# A nanobody against an IrrE N-terminal-like domain

A helical glutamate, set among aromatic side chains and asparagine-rich loops, was the most distinctive residue of this site on an IrrE N-terminal-like domain-containing protein. Every structure and binding call here came from prediction, and none was measured.

Target sequence: MFDEMITKQEELIKKFKTRDPFKLCEHLKIHIFFENLGNTYGYFNTFKQAKMIHINRNILEHEQKFTCAHELKHALFDSNINTPFLSENTLISVDKIEMQANYFATRLLIEDVKKFDTHQKLLQYYGIPLEMERFIKHLRY

Starting nanobody: QLQLVESGGGLVQAGGSMRLSCAASRNISSYIMGWHRQAPGKQRELVAKIGKFGSYYADSVKGRFTISRDNTKNTVYLQMNSLKVEDTAVYYCAARNGSSDEYYWGQGTQVTVSS

Predicted structure:
């Protein structure tokens, strides 16, 4: 549920004093791999209890950051199920698990909603895909 | 070793347009390509970059500059519109392989915007 996700996200931010998903993964001992993934932004898997996030090396840094934040949600809540690769189709997905991961990532990366006069400027500033605009009015802090 | 050669720079009046090209010595589809610039006495700054899916622009050039690439020609472009005197700089093409800190740089091409 959104409340459980928000509570956990806020606990992590307070505990480790960062919203940076790469630093959060470091604290949580989640391994990050950068590799050539073609038309895929990234994915999450486990191997012998190790949690691993794989990120396309050929995408922009802000796209890698959003990808890491999206897969971090799967690492925290969905480690026992198969989750799809993050791709352009996943960004617009209405599937509950993927919508939750996109919401989690969007909320994590935005520090100050009130700084911007349009949602598009807000998303561009924080490097968040424009498809995430649908979540902006639903953000709860 | 990836080699980058810029072209298309020169003198242009304020309000004008100019297109820079960067020819690469091999396939660039696996690289993050970009344009940087350095004005006299200033540090080199990022202008724009383009990855697999998207593009990024510095705030000072958003809406005026457009980066694009043609992977079949191993070429990256920077379309510069509504040029200002403060856009005067040496423009450098750059390539980076994923998350590596290693950059490949061109020799630069001068852009001079006169009032």

Numbering ran sequentially along each chain, without an antibody scheme. At the start, the binder's CDR2 made most of the contact: Lys52 hydrogen-bonded to target Asn39 and Asn58, Phe53 lay against Asn39, Tyr41 and Ile59, and the Gly54 backbone bonded to that glutamate, Glu63. Each candidate was made from the current lead and compared with it.

## Around the target's Arg57–Leu60 loop

The first candidate carried Ile32→Arg in CDR1, where the isoleucine had rested on target Asn58, Ile59 and Leu60. My reading of the prediction was that the substitution weakened binding. No reliable pose emerged, perhaps because a long, charged side chain suited this partly greasy patch poorly.

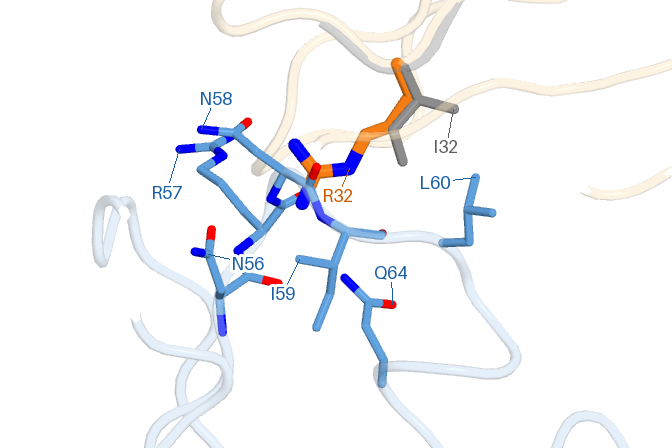
Ile32→Arg near target Asn58, Ile59 and Leu60, with the old side chain gray, the new one orange and target residues blue. Dashes in these pictures mark polar contacts in a single prediction; the text goes by what most predictions agree on, which may be fewer bonds.

Ser55→Ala altered a CDR2 serine that had only grazed target Leu60 and His62. This small change in the binder was predicted to weaken binding to the target. The nanobody could not be placed with confidence, a result those faint contacts did not explain.

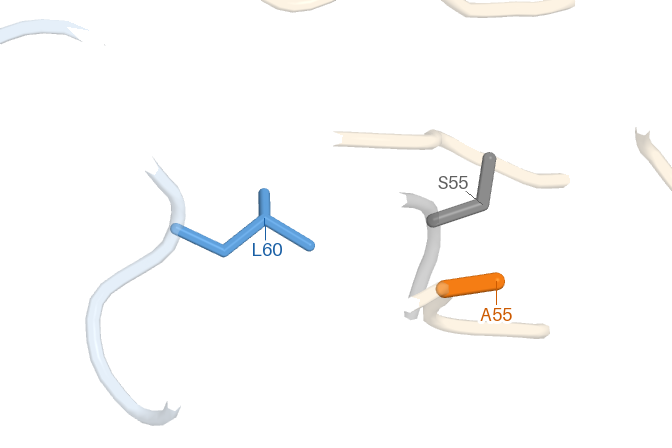
Ser55→Ala beside target Leu60.

Next came Ser30→Thr in CDR1 with Gly51→Asp and Tyr56→Val in CDR2. The serine had brushed target Asn58, the tyrosine Leu60, and the glycine both. Together the substitutions made modelled binding weaker. The pose was uncertain; an aspartate may have crowded the space at binder position 51, but no substitution was tested alone.

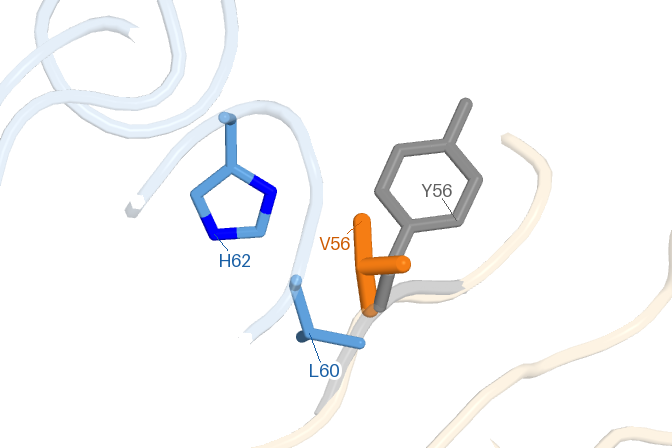
Tyr56→Val near target Leu60 and His62.

Phe53→Ala was combined with Tyr56→Val and, in CDR3, Ser99→Asp. The phenyl ring had covered target Asn39, Tyr41 and Ile59, while the other two residues skimmed Leu60 and Arg57, respectively. I took from the model that the set weakened binding. There was no convincing complex, and loss of the phenyl ring was a plausible but unproven cause.

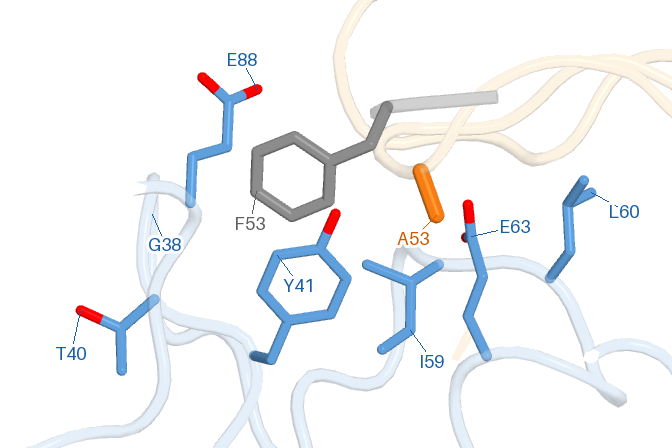
Phe53→Ala among target Tyr41, Ile59, Leu60 and Glu63.

Another candidate joined Lys52→Gly, Gly54→Ser and Glu102→Lys. The lysine had bonded to target Asn39 and the Asn58 backbone, the glycine to Glu63, and the CDR3 glutamate had no lasting partner on the target. These changes in the binder left predicted binding about as it was, and were not kept. The new Gly52 backbone bonded to target Tyr41 and Glu63, Ser54 touched and hydrogen-bonded to His62 and Glu63, and binder Phe53 reached Leu91. The gains may have offset the lost lysine bonds.

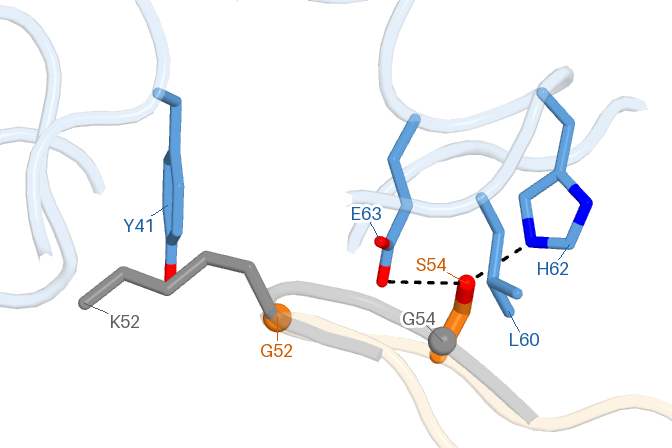
Lys52→Gly and Gly54→Ser with target Tyr41, His62 and Glu63.

Gly98→Asp placed an acid in CDR3, where the glycine had lightly touched target Arg57 and Asn58. It made computed binding weaker. Despite the nearby arginine, no dependable pose formed, suggesting that the glycine's small size or flexibility mattered more than a possible charge pair.

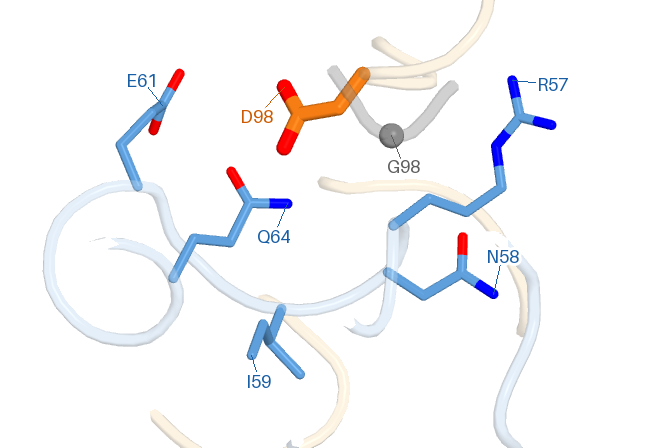
Gly98→Asp near target Arg57, Asn58 and Glu61.

## CDR2 and the surface around target Tyr41

Phe53→Trp enlarged the CDR2 ring that had lain on target Asn39, Tyr41 and Ile59. Judging by the prediction, it strengthened binding, and this candidate became the current lead. The indole kept target Tyr41 and now also met Glu63, Phe66, Leu91 and Pro129. It hydrogen-bonded to the target's Gly127 backbone, while its own backbone bonded to Glu63, and binder Ser29 gained a bond to Asn39. Tryptophan probably suited this pocket because it offered both a broad hydrophobic face and a ring NH, which phenylalanine lacks.

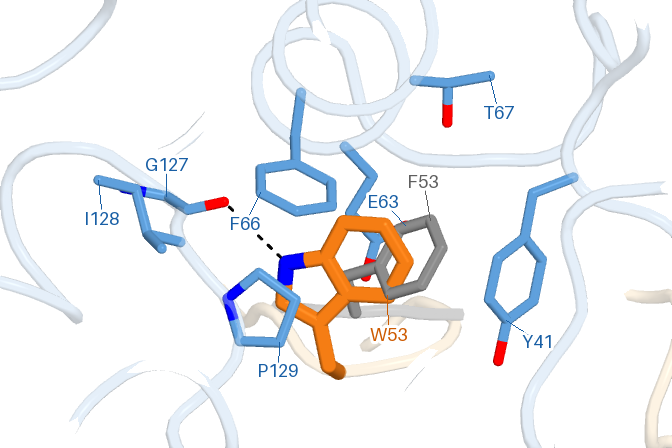
Phe53→Trp with target Tyr41, Glu63, Phe66, Gly127 and Pro129.

Trp53→Phe was then tried with Gly54→Ser and Asn97→Asp. The tryptophan had filled that pocket, the glycine backbone had bonded to target Glu63, and the CDR3 asparagine to Asn58. This trio in the binder was predicted to weaken binding to the target. The pose shifted, with Phe53 back on target Asn39, Tyr41 and Ile59. Binder Lys52 traded Tyr41 and Ile59 for Asn58, and Ser29 lost its bond. Ser54 bonded to target Glu63, and salt bridges joined binder Asp97 to Arg57 and binder Lys49 to Glu61, but these apparently could not repay leaving the pocket.

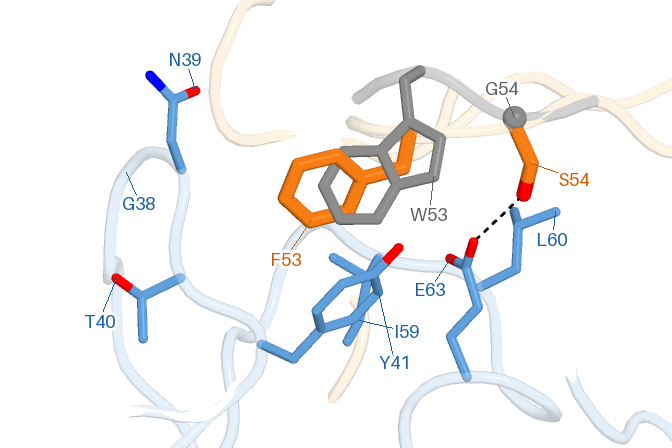
Trp53→Phe and Gly54→Ser near target Asn39, Tyr41, Ile59 and Glu63.

Lys52→Asn shortened a side chain that, in the current lead, stretched across target Tyr41, Ile59 and Glu63, with its backbone bonded to the glutamate. It made predicted binding much weaker. No trustworthy pose remained, and I suspected that a short amide could not replace the packing of lysine's methylene chain.

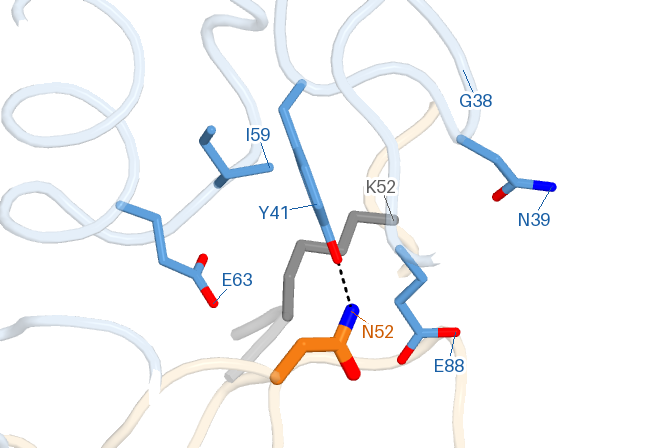
Lys52→Asn beside target Tyr41, Ile59 and Glu63.

Trp53→Tyr put a phenol where the indole had spanned the target pocket from Tyr41 to Pro129. My call from the model was a large loss of binding. The complex was poorly defined. Tyrosine is smaller and holds its hydrogen-bond donor elsewhere, so it probably could not both fill the pocket and reach target Gly127.

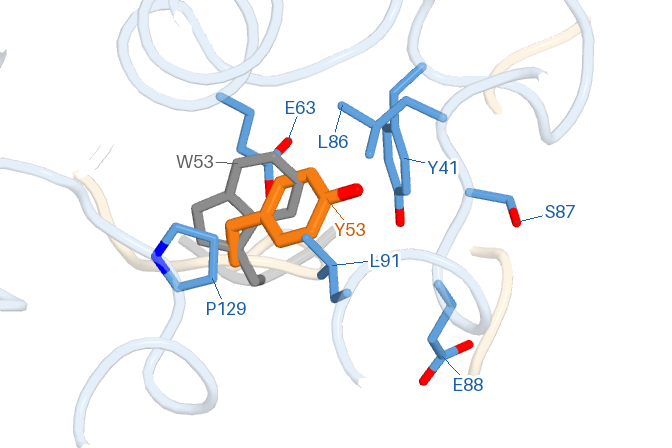
Trp53→Tyr with target Tyr41, Glu63, Leu91 and Pro129.

Lys52→Val brought a branched hydrophobe to the lysine's place against target Tyr41, Ile59 and Glu63. Valine here in the binder sharply weakened computed binding to the target. Again no pose was convincing. Taken with the asparagine result, this suggested that reach mattered more than hydrophobicity alone.

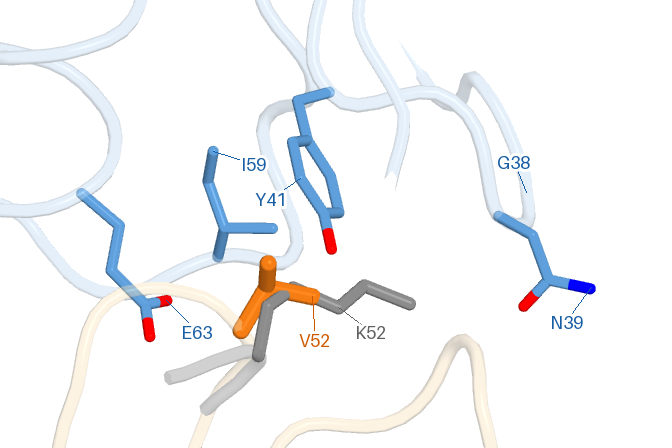
Lys52→Val near target Tyr41, Ile59 and Glu63.

Lys52→Gly, Trp53→Phe and Ser55→Ala together changed the CDR2 residues lying across target Ile59, in the pocket, and loosely beside Leu60 and His62. They made modelled binding far weaker. The binder found no secure placement, probably because so much packing went at once. Gly52 had been tolerated earlier, but with different partners and against a lead without the tryptophan.

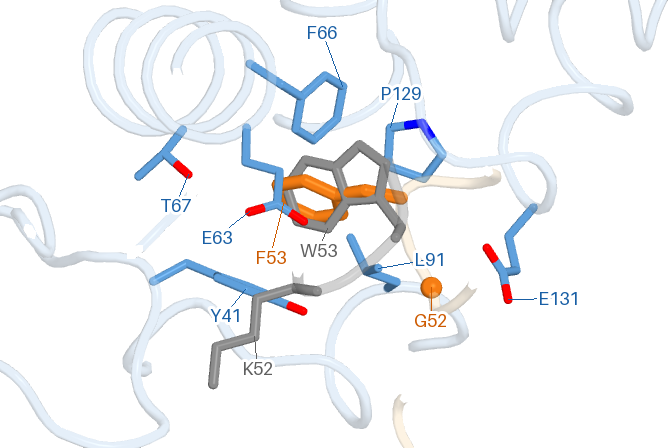
Trp53→Phe and Lys52→Gly with target Tyr41, Glu63, Phe66 and Leu91.

## The pocket and its flanks at target Asn58 and His62

Gly98→Gln added a side chain where the CDR3 backbone had bonded to target Asn58. I read the prediction as weaker binding. That bond survived and the glutamine lay on target Ile59. Binder Lys52 gained a salt bridge to Glu88, Trp53 touched target Ile128, and binder Arg96 bonded to Asn58. However, binder Ser29, Ile32 and Lys52 lost their contacts with Asn39, Asn58 and Ile59, respectively. As with aspartate, a side chain here seemed to disturb the existing fit.

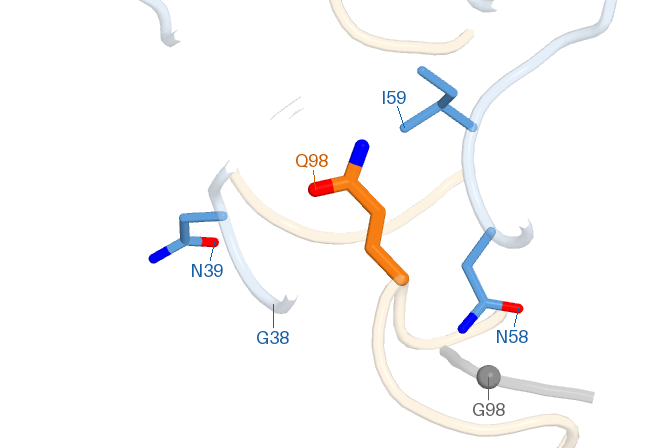
Gly98→Gln near target Asn39, Asn58 and Ile59.

Gly54→Ser was now tested alone, at a position that had held target Glu63 only through its backbone. This serine in the binder was predicted to strengthen binding to the target, and it joined Trp53 in the current lead. The backbone bond stayed, while the side chain nestled against Glu63 and hydrogen-bonded to it. A hydroxyl is a natural donor to a carboxylate, and the accompanying substitutions may have masked its value earlier.

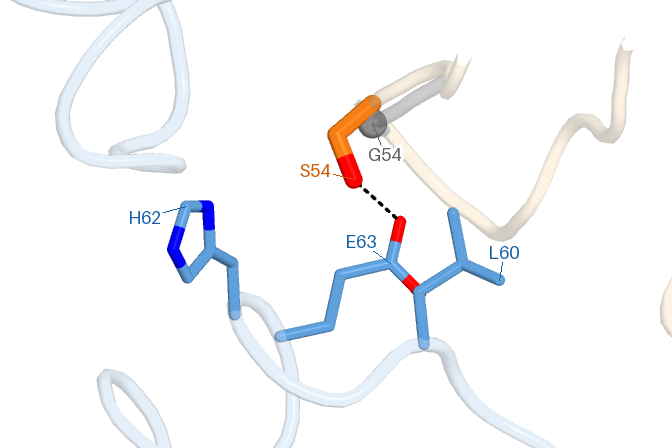
Gly54→Ser beside target Leu60, His62 and Glu63.

Ile32→Leu, Ser54→Arg and Asn97→Gly touched all three CDRs. The isoleucine had rested on target Asn58, Ile59 and Leu60, the serine had held Glu63, and the asparagine by now only grazed Asn36 and Asn58. The combination made predicted binding stronger, and all three were carried forward. Arg54 kept the backbone bond to target Glu63, lay along His62 and Gly127, and bonded to the Gln124 backbone. Leu32 retained only target Asn58, and Gly97 stayed peripheral.

Elsewhere, the binder's Ser30 backbone bonded to Asn39, its Gly98 lost the bond to Asn58, and its Arg96 settled on Asn58, close to the like charge of target Arg57. The longer reach of Arg54 was an attractive explanation, but it could not be separated from the other substitutions.

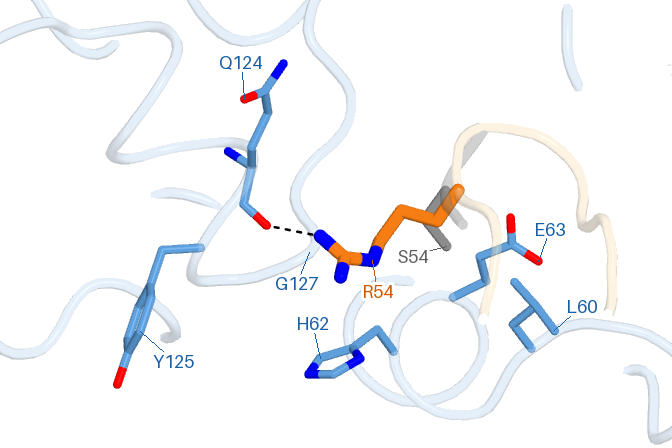
Ser54→Arg with target His62, Glu63, Gln124 and Gly127.

Gly51→Ile added bulk at a CDR2 glycine that had just skimmed target Leu60 and Glu63. My guess from the model was that it weakened binding greatly. No credible pose was found. Aspartate here had also been part of a losing candidate, so the loop may have needed glycine's compactness or backbone freedom.

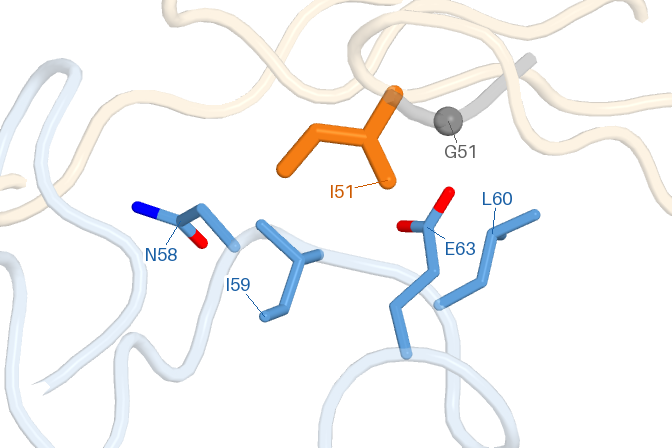
Gly51→Ile near target Ile59, Leu60 and Glu63.

Leu32→Ser, Trp53→Ala and Arg96→Gln replaced the pocket residue along with the CDR1 and CDR3 side chains lying on target Asn58. These changes in the binder severely weakened predicted binding to the target. The pose was unresolved. Emptying the pocket probably outweighed any relief of repulsion near target Arg57, though the effects were not isolated.

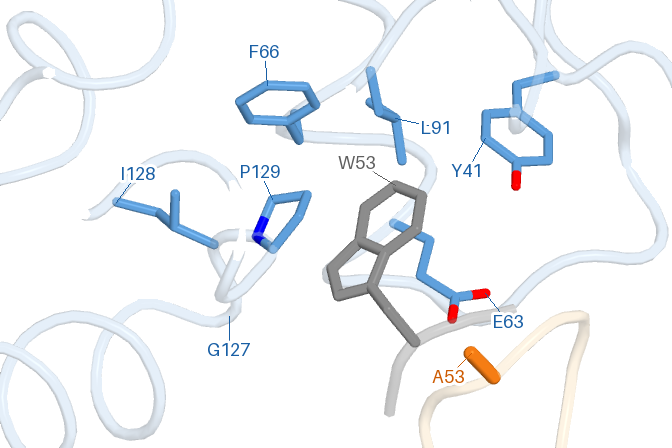
Trp53→Ala among target Tyr41, Phe66, Leu91 and Pro129.

## The whole interface

The best design carried Ile32→Leu, Phe53→Trp, Gly54→Arg and Asn97→Gly. It was predicted to bind far better than the starting nanobody, although confidence in its modelled interface was only moderate.

Final nanobody: QLQLVESGGGLVQAGGSMRLSCAASRNISSYLMGWHRQAPGKQRELVAKIGKWRSYYADSVKGRFTISRDNTKNTVYLQMNSLKVEDTAVYYCAARGGSSDEYYWGQGTQVTVSS

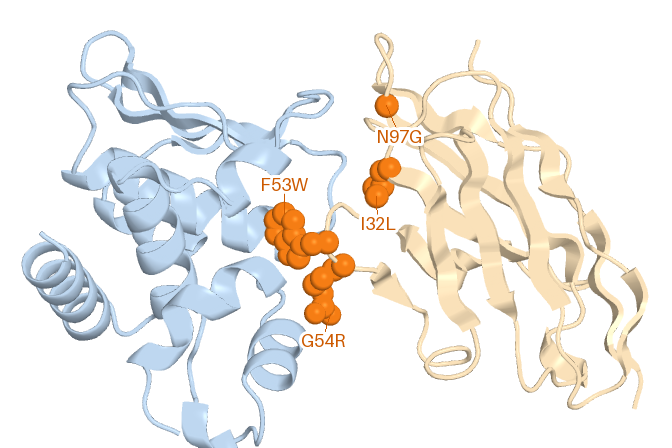
The final complex, with the target pale blue, the binder pale orange and side chains that differ from the start as orange spheres.

The predictions favored a binder anchored through CDR2, with the backbone of positions 52 to 54 hydrogen-bonded to target Glu63. They preferred a long lysine at 52 across target Tyr41 and Ile59, and a tryptophan at 53 to fill the pocket and bond to Gly127. At 54 they favored a hydrogen-bond donor: serine or, alongside Leu32 and Gly97, arginine. Support came from binder Ser29 and Ser30 at target Asn39, an aliphatic residue at 32 on Asn58, binder Lys49 on Leu60, and a salt bridge from binder Asp101 to Arg57.

The models argued against smaller rings at binder position 53, shorter side chains at 52 beside the tryptophan, arginine at 32, alanine at 55, and the larger residues tried at Gly51 and Gly98. New salt bridges did not improve predicted binding when they came at the cost of established packing.